The binder covered a patch on a thioesterase from Runella where loops and neighbouring strands presented a phenylalanine, a proline and a tyrosine, bordered by a histidine and an adjacent glutamate and arginine. All structures were predicted, and every binding outcome was computed from them rather than measured.

Target sequence: MEIVKDLIKDYPSYVEIPVQWGDMDAMQHVNNTVYLRYMESSRIRFFSDILRIGFAPDGVGAILAEIRCKYKFPLTYPDTVIVTSRIIPESWDEFSVQIQHLVVSKTYERVAAEGVARIVFYDYLNKQKAAIPDAIKTRLLMP

Starting minibinder, 66 residues: QNFNYTEEEFKYVAALFMLSKRGGEAGKEAKRRFMEDNGLSEAEFRAAVDQAFETVDPFEVDKLVN

Predicted complex (target, then binder):
């Protein structure tokens, strides 16, 4: 626990997800695509808790434009992963930002994967990209 | 801190780490014996594991222990 807390100390948001036996493939470890689902769950929690952004069609929402994943350690059942989210501060442009993820194994107390997602803010009412207001930027960078 | 182990010794340390975590009593006992034989604390064993994974591929070690 102490090691895991240190690994995630710079991340304001995370979720804990039990690894399911069925997440593994024939190679007897968690399939590479499942890591992306773990990251998605963390990102949804981050947007809900930190950004207070709903997914209403008449508001501003976040769209995943790109995701990269670096696989660092195999995950196996049984385990629980802690999956983190934070903003990469220098990644801002007018309409988008990047979110960094860690997938941490509680069993092995190691980072199993690192991810970077590019998120575009979109105005569903006006059907166009939305510039990110300064107040939201401040909230995204909460220390 | 810095261990003067060969690549094969680091592979063994990494394998002990994985086996000890997968719940088997044999794996836990093998780790304990290794630590005892080498005069290692838990923290020192963990440091050896961390150093091992700087050069030894965890996915290859996983194949060995499965």

Initially, binder helix 1 gathered Phe17, Met18, Lys21 and Arg22 around target Tyr108. Helix 3 set Arg46, Asp50 and Phe53 near target Arg110, and helix 4 laid Pro58, Phe59 and Asp62 over target Phe73 and Pro74. Each mutant of the binder was compared with the parent sequence, meaning the best design up to that point.

The mutations R22K in helix 1 and D62W in helix 4 left predicted affinity about the same and were not kept. Trp62 reached beyond target Pro74 to His29 and Thr76, while Lys22 gave up the arginine's hydrogen bond to target Tyr108. The gain and loss may have cancelled.

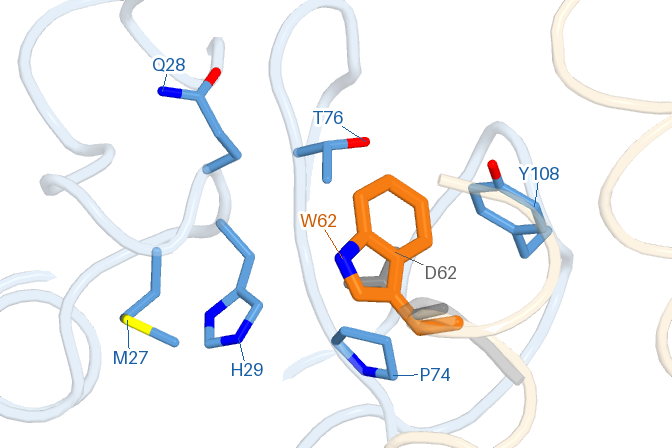
D62W near target His29, Pro74 and Thr76, with the old side chain in gray, the new one in orange and target residues in blue. These views use one predicted model apiece and draw its polar contacts as dashes; a bond that most other predictions lack is treated as absent in the text.

Combining M18A with P58D was predicted to destabilize the complex severely, and the mutant could not be placed reliably. Both original residues had rested on target Phe73, with Met18 also touching Tyr108. Shortening one and giving the other a charge plausibly stripped nonpolar cover from these rings.

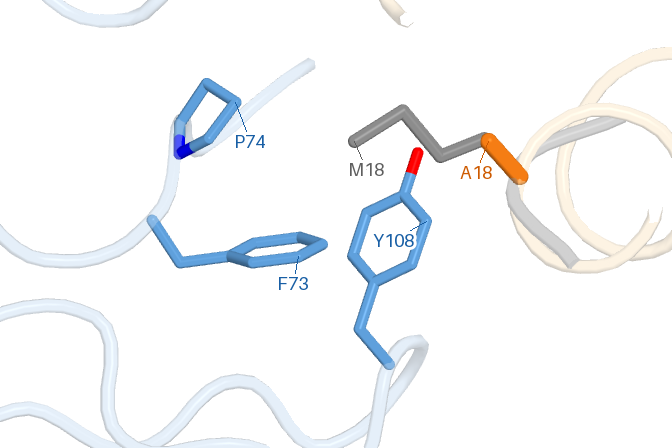
M18A, laid onto the parent's pose, beside target Phe73, Pro74 and Tyr108.

With F53Y and F59M, predicted affinity fell sharply, and no dependable binding mode emerged. Phe53 had contacted target Phe73 and Arg110, and Phe59 had spanned target Tyr71 to Pro74. The added hydroxyl, the loss of a flat ring, or both may have spoiled this fit.

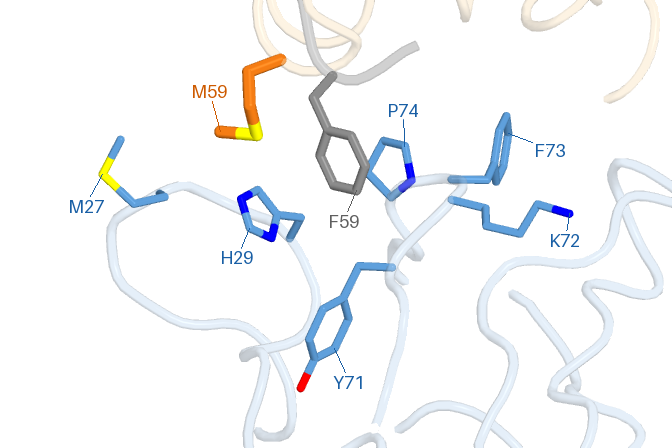
F59M beside target Tyr71, Lys72, Phe73 and Pro74.

The pair K21R and F59W was predicted to strengthen binding, and this mutant became the parent sequence. Arg21 kept the salt bridge to target Glu109, packed against that residue and added a hydrogen bond to the Thr107 backbone. Trp59 retained the phenylalanine's contacts and extended to target His29. Either the branched guanidinium or the broader ring could have supplied the benefit.

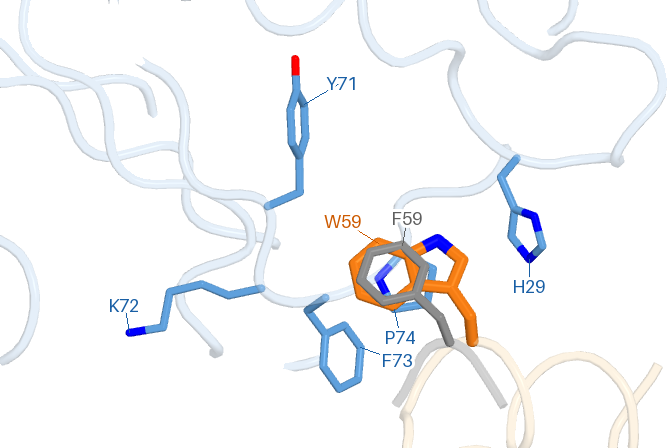
F59W with target His29 and the stretch from Tyr71 to Pro74.

Introducing R46M and D62E made little difference to predicted binding, so the parent sequence stood. Met46 lost the arginine's contact with target Ile3. The longer Glu62 preserved a hydrogen bond to target His29 and added packing against His29 and Thr76, possibly compensating.

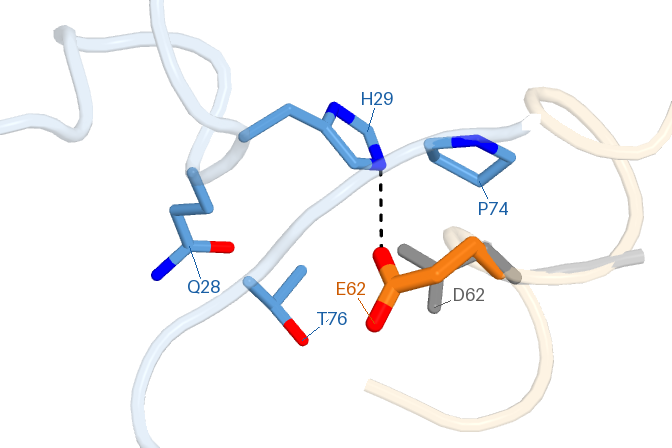
D62E among target Gln28, His29, Pro74 and Thr76.

When G24I in a loop was paired with T55I in helix 3, predicted affinity rose, and both were carried forward. Neither position touched the target consistently before or after, so the contacts did not explain the result. An effect on the binder's own fold was one possibility.

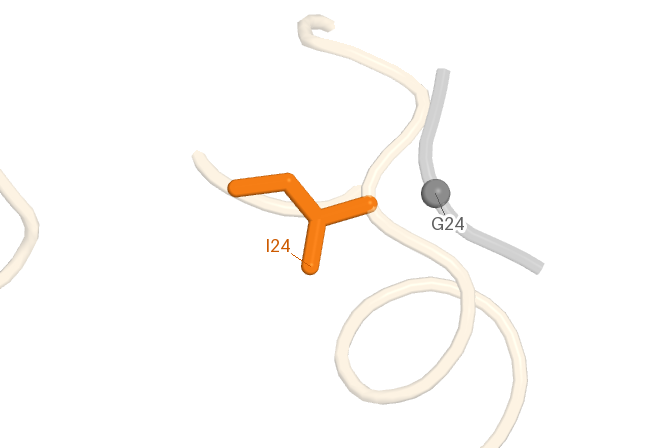
G24I, with no target residue close enough to be drawn.

The mutant carrying R21E and F53H was predicted to weaken binding greatly. Glu21 put a negative charge near target Glu109 and lost both the salt bridge and the hydrogen bond to Thr107. The more polar His53 stayed against target Arg110 but left Phe73. The binder also shifted, and its Phe17, Arg22 and Arg46 shed contacts.

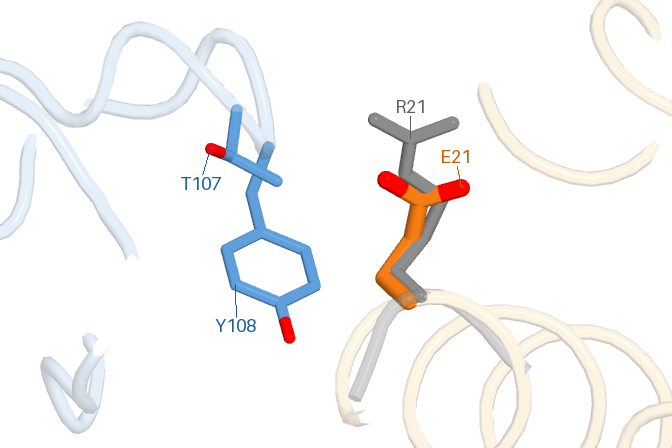
R21E near target Thr107 and Tyr108, with the parent binder laid onto the new pose.

Together, F53L and N66S, the latter at the binder's C-terminus, were predicted to be roughly neutral and were not adopted. Leucine maintained the packing against target Phe73 and Arg110, and binder Phe17 now reached Phe73 too, suggesting that position 53 could do without a ring if it stayed nonpolar. Ser66 lost only a glancing contact with target Gln28.

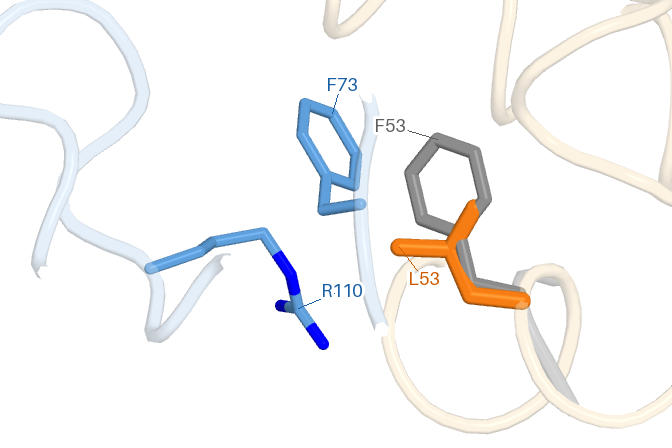
F53L beside target Phe73 and Arg110.

The mutations R21Q and N66Y were expected to hurt. Gln21 still bonded to the backbone of target Thr107, but met Glu109 with a neutral hydrogen bond in place of a salt bridge. Tyr66 settled against target Gln28. The lost charge pairing was a likely cause, although it was not tested alone.

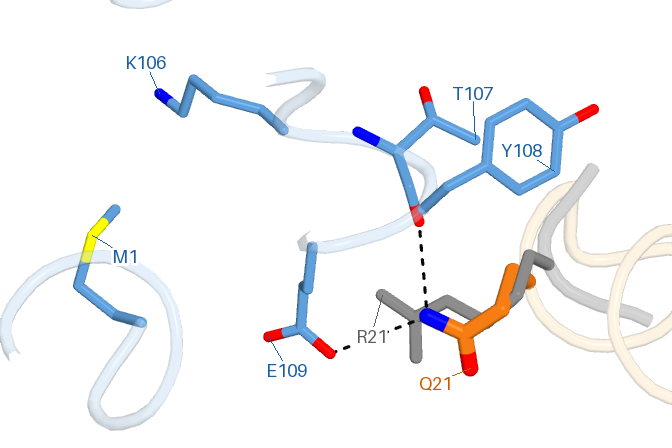
R21Q near target Thr107, Tyr108 and Glu109.

For F53E with P58A, predicted affinity fell steeply, and the binder's placement became uncertain. Glutamate might in principle have paired with target Arg110, but it was a poor match for the ring of Phe73. Alanine also removed the rigid proline that had lain against target Phe73 and Pro74.

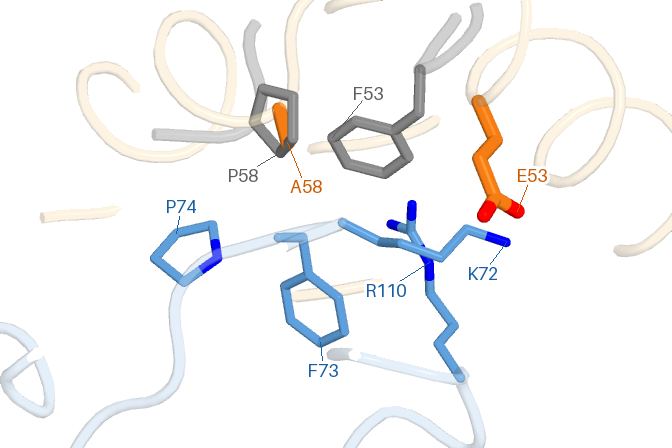
P58A and F53E with target Phe73, Pro74 and Arg110.

V49A in helix 3, together with D62H, was predicted to stabilize the complex, and both entered the parent sequence. His62 exchanged the aspartate's hydrogen bond to target His29 for one to the Gln28 backbone, while packing against His29, Pro74 and now Thr76. Ala49 no longer grazed target Arg110, and nearby binder Arg46 gained a hydrogen bond to the Tyr108 backbone and packing against Glu109. Because Trp62 and Glu62 had also reached Thr76 without net benefit, the new backbone bonds offered a plausible explanation, though neither mutation was isolated.

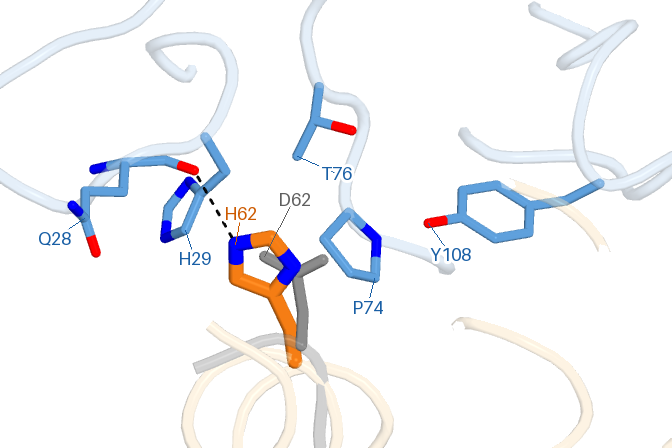
D62H among target Gln28, His29, Pro74 and Thr76.

The combination of P58F and W59I was expected to hurt badly. Phe58 touched target Pro74 as well as Phe73, but Ile59 held none of the tryptophan's contacts with His29 or Tyr71 to Pro74. A short, branched side chain apparently could not span that surface, and losing the proline may have added to the cost.

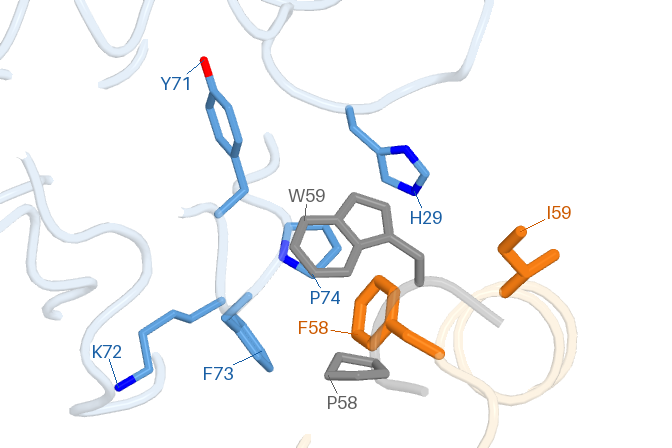
W59I and P58F with target His29 and Tyr71 to Pro74.

F53Q and N66Q were jointly predicted to weaken binding. Gln53 formed hydrogen bonds to target Arg110 and the Lys72 backbone but no longer covered Phe73, while Gln66 leaned on target Gln28. The new polar bonds seemed a poor exchange for nonpolar packing.

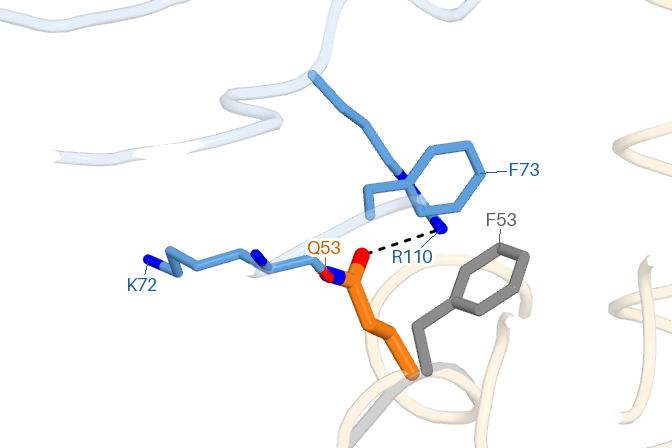
F53Q beside target Lys72, Phe73 and Arg110.

The neighbouring helix 1 mutations F17M and M18W were predicted to destabilize the complex greatly, leaving no trustworthy model of the interface. Phe17 had bridged target Tyr108 and Arg110, and Met18 had bridged Phe73 and Tyr108. Moving the aromatic bulk along by one residue may have broken this complementary shape.

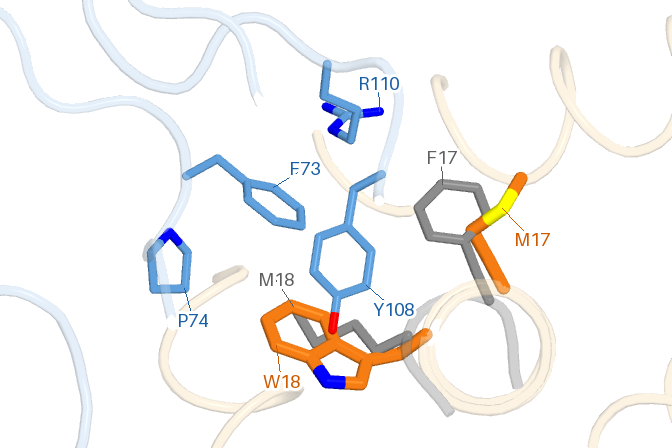
M18W and F17M with target Phe73, Tyr108 and Arg110.

With F17D and R46I, predicted affinity fell. Neither new residue kept a lasting contact with the target. Asp17 abandoned the packing against target Tyr108 and Arg110, and Ile46 could reproduce neither the arginine's backbone hydrogen bonds nor its salt bridge to target Glu109.

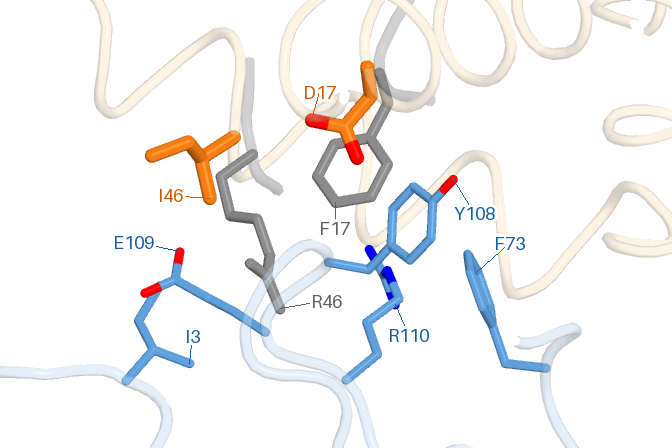
R46I and F17D with target Ile3, Tyr108, Glu109 and Arg110.

Pairing P58M with N66H was predicted to weaken binding drastically. Met58 still touched target Phe73 and His66 reached Thr76, so the local contacts explained little. Elsewhere, binder Phe17 lost target Arg110, and Arg46 lost some of its hold on Tyr108 and Glu109. Proline's rigidity may have helped to position the helices.

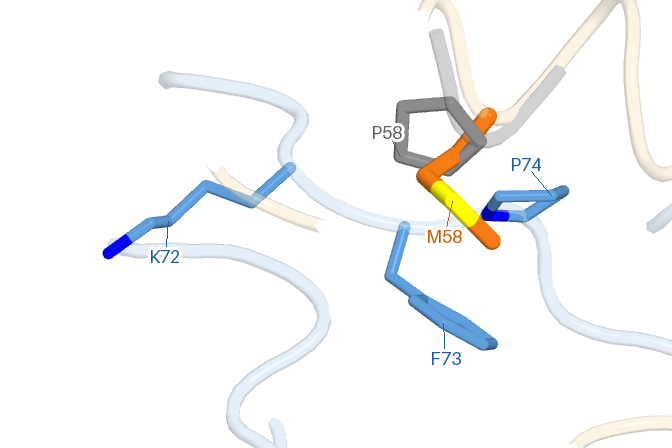
P58M beside target Lys72, Phe73 and Pro74.

The best design overall carried K21R, G24I, V49A, T55I, F59W and D62H, and its predicted binding was far stronger than that of the start.

Final sequence: QNFNYTEEEFKYVAALFMLSRRGIEAGKEAKRRFMEDNGLSEAEFRAAADQAFEIVDPWEVHKLVN

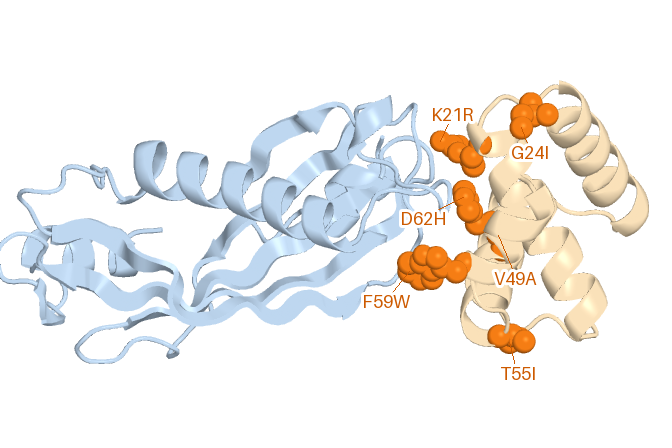
The final complex, with the target in pale blue, the binder in pale orange and side chains that differ from the start as orange spheres.

The predictions favored nonpolar cover over target Phe73, Pro74 and Tyr108, although paired mutations left each residue's share an inference. That cover came from binder Phe17 and Met18, phenylalanine or leucine at 53, proline at 58 and a broad aromatic residue at 59, tryptophan in the best design. Around it, they favored a positive residue at 21 facing target Glu109, and histidine at 62 reaching the target Gln28 backbone. Binder Arg46 bonded to the target backbone, though methionine had been tolerated there earlier, and Asp50, never varied, paired with target Arg110. Ile24, Ala49 and Ile55 accompanied predicted gains without steady contacts of their own. The changes to avoid, by these predictions, were polar residues at 53, loss of the positive charge at 21, replacement of Pro58, nonaromatic residues at 59 and reshaping of the pair at 17 and 18.